# Fitting a minibinder to the helices of FlgC

This site on FlgC, a rod protein of the bacterial flagellar basal body, mixes aliphatic and aromatic side chains with hydroxyls, an amide and charged groups. A binder has to cover the nonpolar surface while leaving the polar groups with either a partner or access to water.

The target sequence: MFPIFDVSTSGLVAQRTRLNAISSNIANISTTRNEQGQPEAYTPRYVTFQTDAAVNTSGGGLGVKVGSVEYSTEPPNMKYEPGHPDANAEGYVAYPHIDMTTEFVDALEATRAYEANIGVLEITKDLTNRSLQIVA

The starting 64-residue minibinder: DLEFKDMVKIMRIMIEVLAKNKIDVSKEELLRLFKIIFDVNGMPFTKEYEEEFDKLWDEAQKEQ

Folding the sequences together gives this model.
């Protein structure tokens, strides 16, 4: 199989994982309560990447893979909303520490990388199919 | 874990962020973004979602 096919597949998994984390962060931008019904801000997720040396060595391309899915260590944004049901004794509600502009830009970048990987896989598939047709 | 209401919320929030910050993204590119977001979350991008996207986009274009 062509090495560039492996690089593009690794990149697809990475960008899918990134987009899944971004989607969850956006969906939970105003989540102030945990699954047990207790006041607790949603903790944003993010994905780290690392080079995939096994993918990268023969094709000249840089393979990436998911290094880990991590939870943010940023403290929640505290907002004074004493009437809110999740307000603490001092009247503050803990909101997720998420910058929506940053999340949007990250989603666009991940989408563009995802589409680029799809394009490479389609070209590689066409080349493989043409090679099989020549032999036959 | 994401449901229909969550996906509509994601579309609404992202369209609002785009409009508020005047990010230069075409309607077509944003639609492709949402189709990929749905796919990565295992959700089909049905005609109902396309109609909701068109509605949200049009609402955002009516504001400054």
């Amino acid at each position: 199989m062509f090495p560039i096919f492996d690089v593009s597949t690794s990149g697809l998994v990475a960008q899918r994982t990134r987009l899944n984390a971004i989607s969850s962060n956006i969906a939970n931008i105003s989540t102030t309560r945990n699954e047990q019904g207790q006041p607790e801000a949603y903790t944003p997720r993010y994905v780290t990447f690392q080079t995939d040396a096994a993918v990268n060595t023969s094709g000249g391309g840089l393979g990436v893979k998911v290094g880990s899915v991590e939870y943010s260590t940023e403290p929640p944004n505290m907002k004074y909303e004493p009437g809110h049901p999740d307000a603490n004794a001092e009247g503050y509600v803990a909101y997720p520490h998420i910058d929506m502009t940053t999340e949007f830009v990250d989603a666009l970048e991940a989408t563009r990388a995802y589409e680029a990987n799809i394009g490479v896989l389609e070209i590689t598939k066409d080349l493989t199919n043409r090679s099989l047709q020549i032999v036959a | 874990d994401l449901e229909f209401k969550d996906m509509v919320k994601i579309m609404r929030i992202m369209i609002e962020v785009l409009a508020k910050n005047k990010i230069d993204v075409s309607k077509e590119e944003l639609l492709r973004l949402f189709k990929i977001i749905f796919d990565v979350n295992g959700m089909p991008f049905t005609k109902e979602y396309e109609e909701e996207f068109d509605k949200l986009w049009d609402e955002a274009q009516k504001e400054q």

The binder's first helix lies against target I26, A27, M100 and F104. Its second runs from target L108 and R112, past Y114, to R16 and N20. All structures and outcomes here come from comparing predicted complexes, and none is measured. Each mutant is made from the best design so far, the parent sequence, and every swap is in the binder.

## 1. I10W

Relative to the parent sequence, I10W greatly weakens the predicted association. The isoleucine rests against target S23, I26 and A27, whereas the mutant has no reliably modelled placement. An indole is probably too large for a spot so close to the target helix.

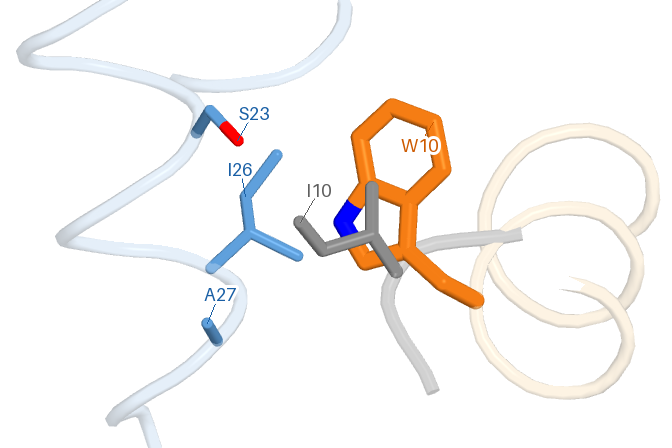
I10W, with the old side chain in gray, the new one in orange, and target S23, I26 and A27 in blue. Dashes in these pictures mark polar contacts in a single prediction; a bond that most other predictions lack is treated as absent in the text.

## 2. V40Q

With V40Q, the binder is predicted to hold the target far less tightly. Valine contacts target R16 and L19, and with glutamine the docking becomes uncertain. A longer, polar side chain may fit poorly against the leucine and the arginine's hydrocarbon stem.

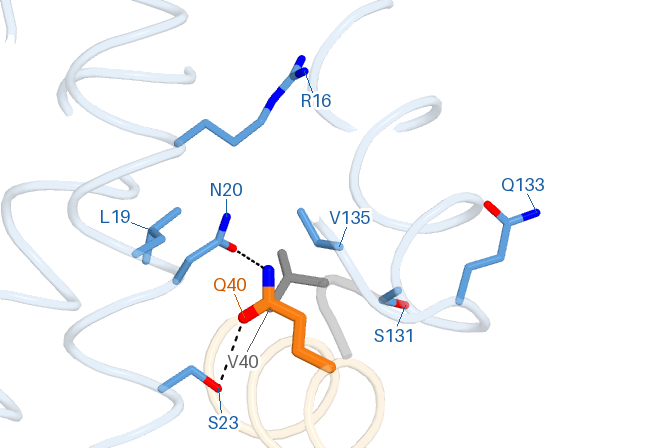
V40Q among target residues including R16, L19, N20 and S23.

## 3. L18A

Swap in L18A and the design ends up a stronger predicted binder. Leucine and alanine both touch target F104, so the contacts alone don't explain the gain. Perhaps a methyl group lets the ring settle more comfortably among the surrounding binder side chains. L18A is carried forward.

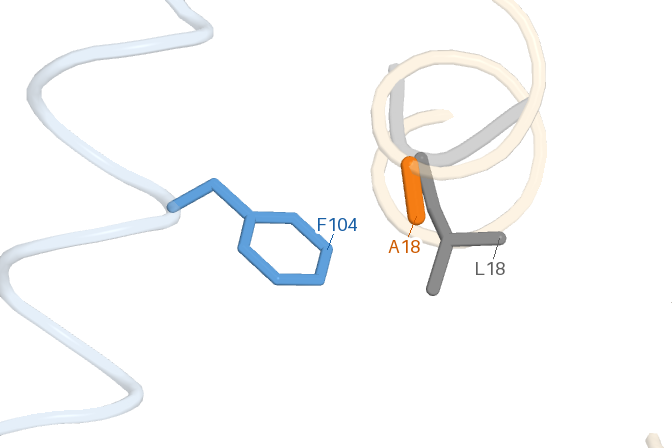
L18A beside target F104.

## 4. R32I

When it comes to R32I, predicted binding stays about where it was. A salt bridge to target E115 becomes a simple packing contact, while binder I36 picks up target L19 and binder V40 picks up target N20. The extra packing may offset the lost charge pair. The parent sequence keeps arginine.

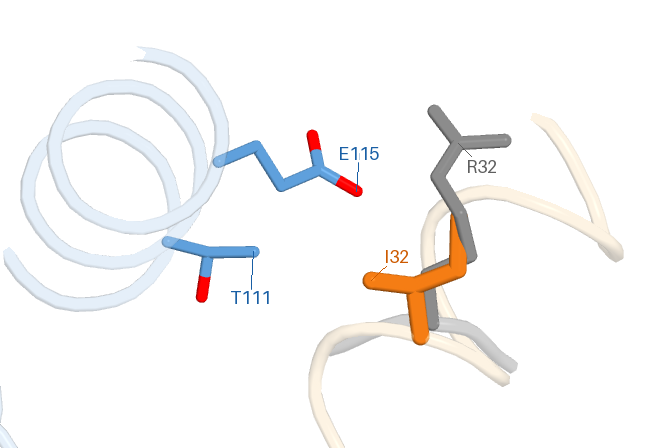
R32I with target T111 and E115.

## 5. N21L

For the binder carrying N21L, the modelled association is on par with the parent sequence. Asparagine only grazes target T101 in this background, and leucine makes fuller contact with it. That extra surface seems worth little, and the swap is not kept.

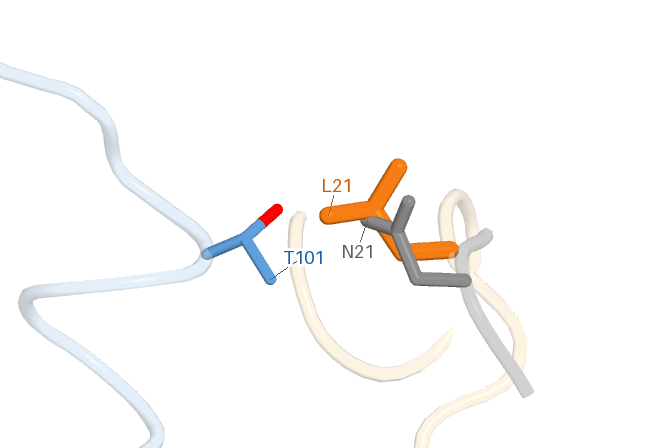
N21L next to target T101.

## 6. I36W

I36W seems to hurt predicted binding badly. Isoleucine lies against target T111 and Y114. Tryptophan keeps both and also reaches target Q15, R16, L19 and A110, but binder L33 loses target L108. The bulky ring may shift the second helix out of its seat, so touching more residues need not mean a better fit.

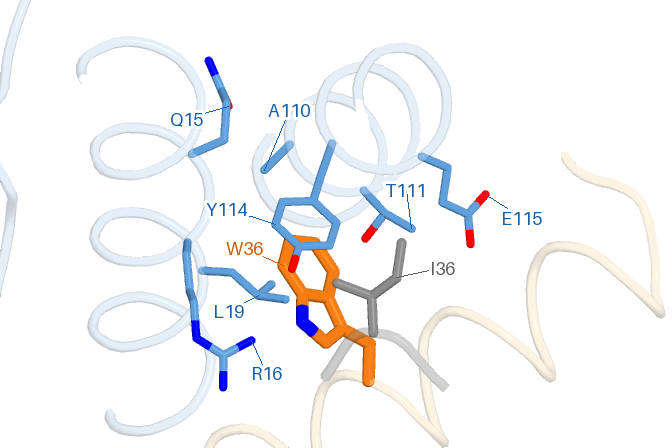
I36W amid target Q15, R16, L19, A110, T111 and Y114.

## 7. I36N

Compared with the parent sequence, I36N weakens the computed association. Asparagine stays against target Y114 and hydrogen-bonds to target E115, but gives up target T111. The new bond probably fails to repay the lost nonpolar contact and the cost of stripping water from an amide.

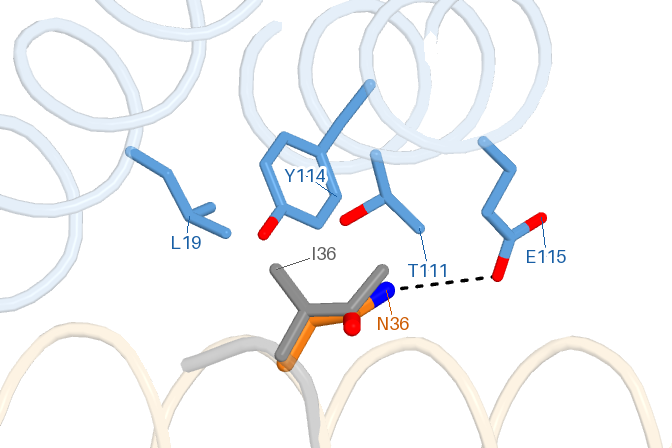
I36N with target T111, Y114 and E115.

## 8. D39E

With D39E, the binder is expected to bind about as tightly as before. Aspartate forms a salt bridge with target R16, while glutamate, one methylene longer, hydrogen-bonds to target Y114 instead. It looks like an even exchange of polar partners, and aspartate stays.

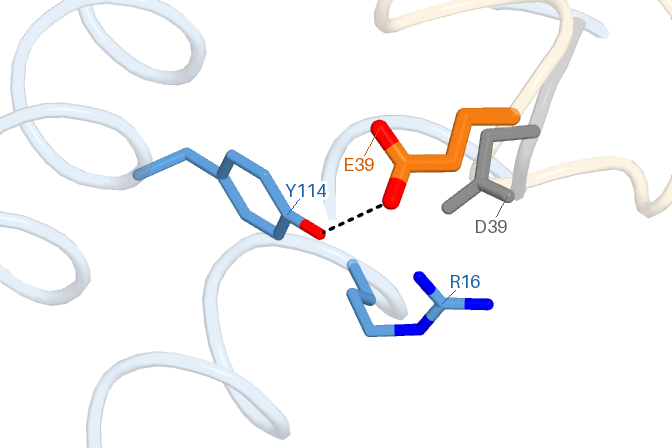
D39E with target R16 and Y114.

## 9. E29K

Put in E29K and the result is a weaker predicted binder. Glutamate leans on target L108 and pairs with target R112. Lysine finds no lasting contact, and binder L33 also loses target L108. The likely cause is the charge reversal, which turns attraction to the arginine into repulsion.

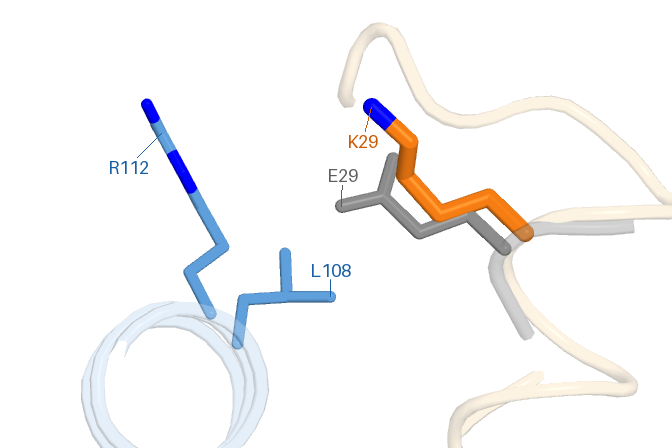
E29K near target L108 and R112.

## 10. M14L

As for M14L, computed binding is essentially unchanged. Leucine meets target I26 and F104 just as methionine does, suggesting that either can fill this hydrophobic space. Methionine remains in the parent sequence.

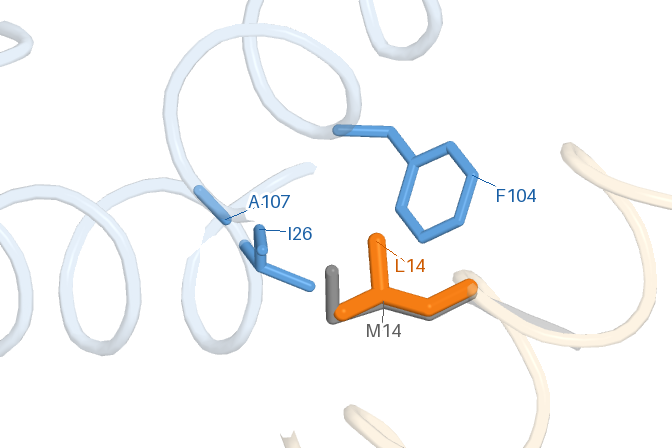
M14L with target I26, F104 and A107.

## 11. L33M

For the L33M mutant, the predicted association is favored over that of the parent sequence. The side chain keeps target A107 and trades target L108 for T111, while binder I37 gains contact with target L19. Unbranched, flexible methionine may let the second helix lie more snugly on the target. L33M joins L18A in the parent sequence.

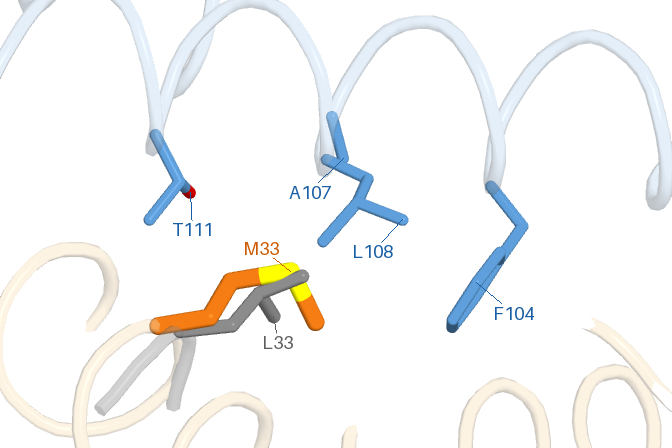
L33M with target F104, A107, L108 and T111.

## 12. V40F

V40F looks very damaging to predicted binding. Valine here touches target R16, L19 and N20. Phenylalanine keeps the first two, reaches target Y114 and adds a backbone hydrogen bond with target R16. However, binder D39 loses its salt bridge to that arginine, binder N41 its hydrogen bond to target N20, and binder I10 its contact with target S23. Together with V40Q, this suggests there is room only for a small side chain.

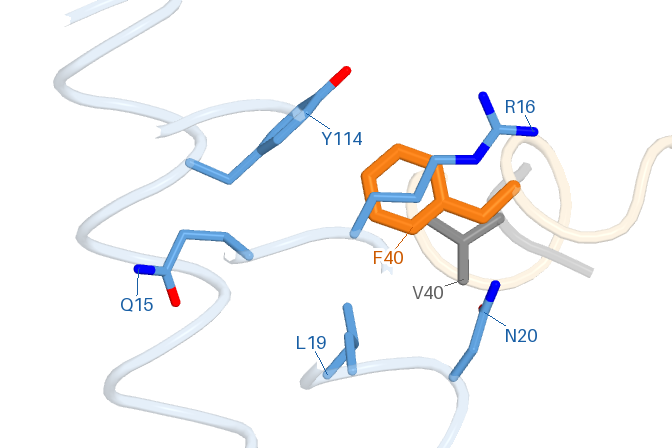
V40F among target Q15, R16, L19, N20 and Y114.

## 13. M14I

Against the parent sequence, M14I weakens the modelled association. Contacts with target I26 and F104 persist, but binder I37 loses target L19. Since leucine is tolerated here, shape is the likelier problem than hydrophobicity: isoleucine branches right beside the backbone and may nudge its neighbors.

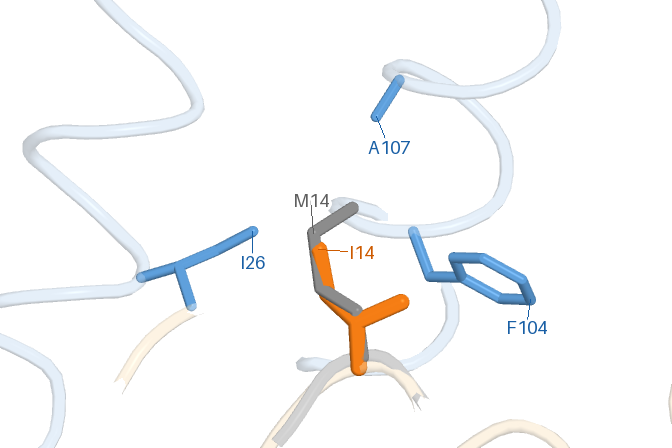
M14I with target I26, F104 and A107.

## 14. I37K

With I37K, the binder is predicted to bind much less tightly. Isoleucine touches target L19, and the lysine mutant yields no trustworthy arrangement of the complex. Burying an unpaired charge against a leucine is a plausible cause.

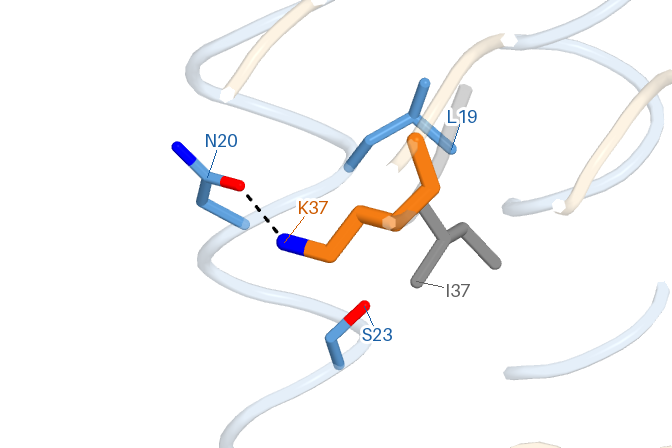
I37K near target L19, N20 and S23.

## 15. V17H

Bring in V17H and the binder comes out stronger in the prediction. Histidine retains valine's contacts with target M100 and F104, and also lies against target T101 and hydrogen-bonds to it. Elsewhere, a backbone hydrogen bond between binder D24 and target R112 goes, as does the contact of binder I37 with target L19. A ring that both covers nonpolar surface and supplies a polar partner apparently outweighs those losses. V17H is carried forward with L18A and L33M.

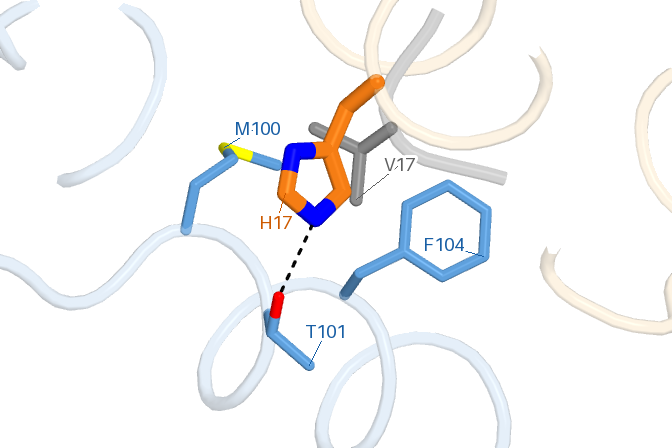
V17H with target M100, T101 and F104.

## 16. I10V

Turning to I10V, predicted binding holds roughly steady. Valine keeps target I26 and A27 but no longer reaches target S23, and binder E29 slips off target L108. This position seems to accept a small trim far more readily than tryptophan's bulk. Isoleucine is retained.

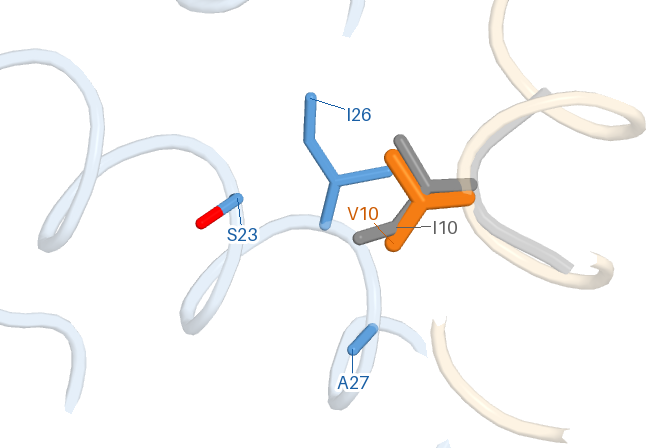
I10V beside target S23, I26 and A27.

## 17. I36P

For the binder carrying I36P, the computed association is disfavored relative to the parent sequence. Isoleucine now touches only target Y114. Proline keeps that contact and adds target T111, while binder E29 loses target L108. Lacking a backbone amide hydrogen, proline probably strains the second helix.

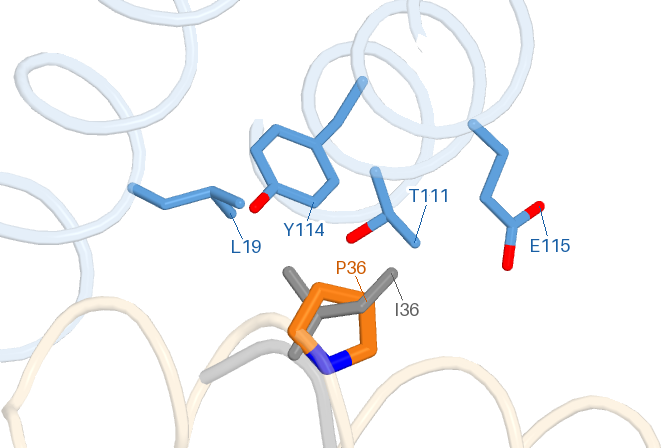
I36P with target L19, T111, Y114 and E115.

## 18. I13L

I13L seems to matter little for predicted binding. Leucine keeps target I26 but lets go of target M100, which binder M14 takes up, and binder E29 loses target L108. The neighboring methionine may be compensating. The swap is not kept.

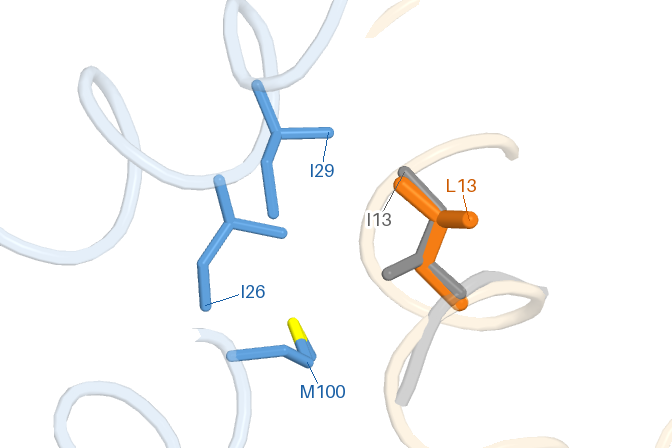
I13L with target I26, I29 and M100.

## The resulting design

The best design is V17H+L18A+L33M. Its interface is confidently modelled, and it is predicted to bind far better than the starting design.

Its sequence: DLEFKDMVKIMRIMIEHAAKNKIDVSKEELLRMFKIIFDVNGMPFTKEYEEEFDKLWDEAQKEQ

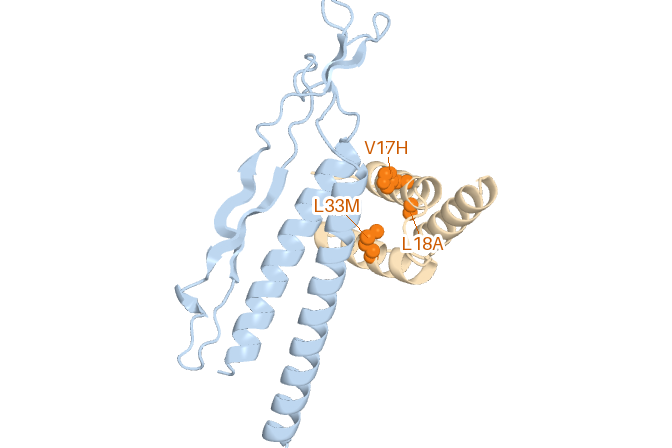
The whole final complex, with the target in pale blue, the binder in pale orange and the V17H+L18A+L33M side chains as orange spheres.

## What FlgC wants from a binder

Over target I26, A27, M100 and F104, the predictions favor moderately sized hydrophobic side chains from the binder: isoleucine or valine at 10, isoleucine or leucine at 13, and methionine or leucine at 14. They prefer alanine to leucine at binder position 18, and histidine to valine at 17, where it adds a hydrogen bond to target T101.

Along the binder's second helix, they favor methionine at 33 against target A107 and T111, isoleucine at 36 and 37, and compact valine at 40 against target R16 and L19. Glutamate at binder position 29 is worth keeping opposite target R112, whereas the salt bridges from binder R32 and D39 can each be exchanged for other contacts at little predicted cost. Binder N41 hydrogen-bonds to target N20 and S23, though no swap tests it.

The binder changes to avoid, going by the predictions, are large aromatics at 10, 36 and 40, polar or charged replacements at 36, 37 and 40, branching next to the backbone at 14, proline at 36, and a positive charge at 29.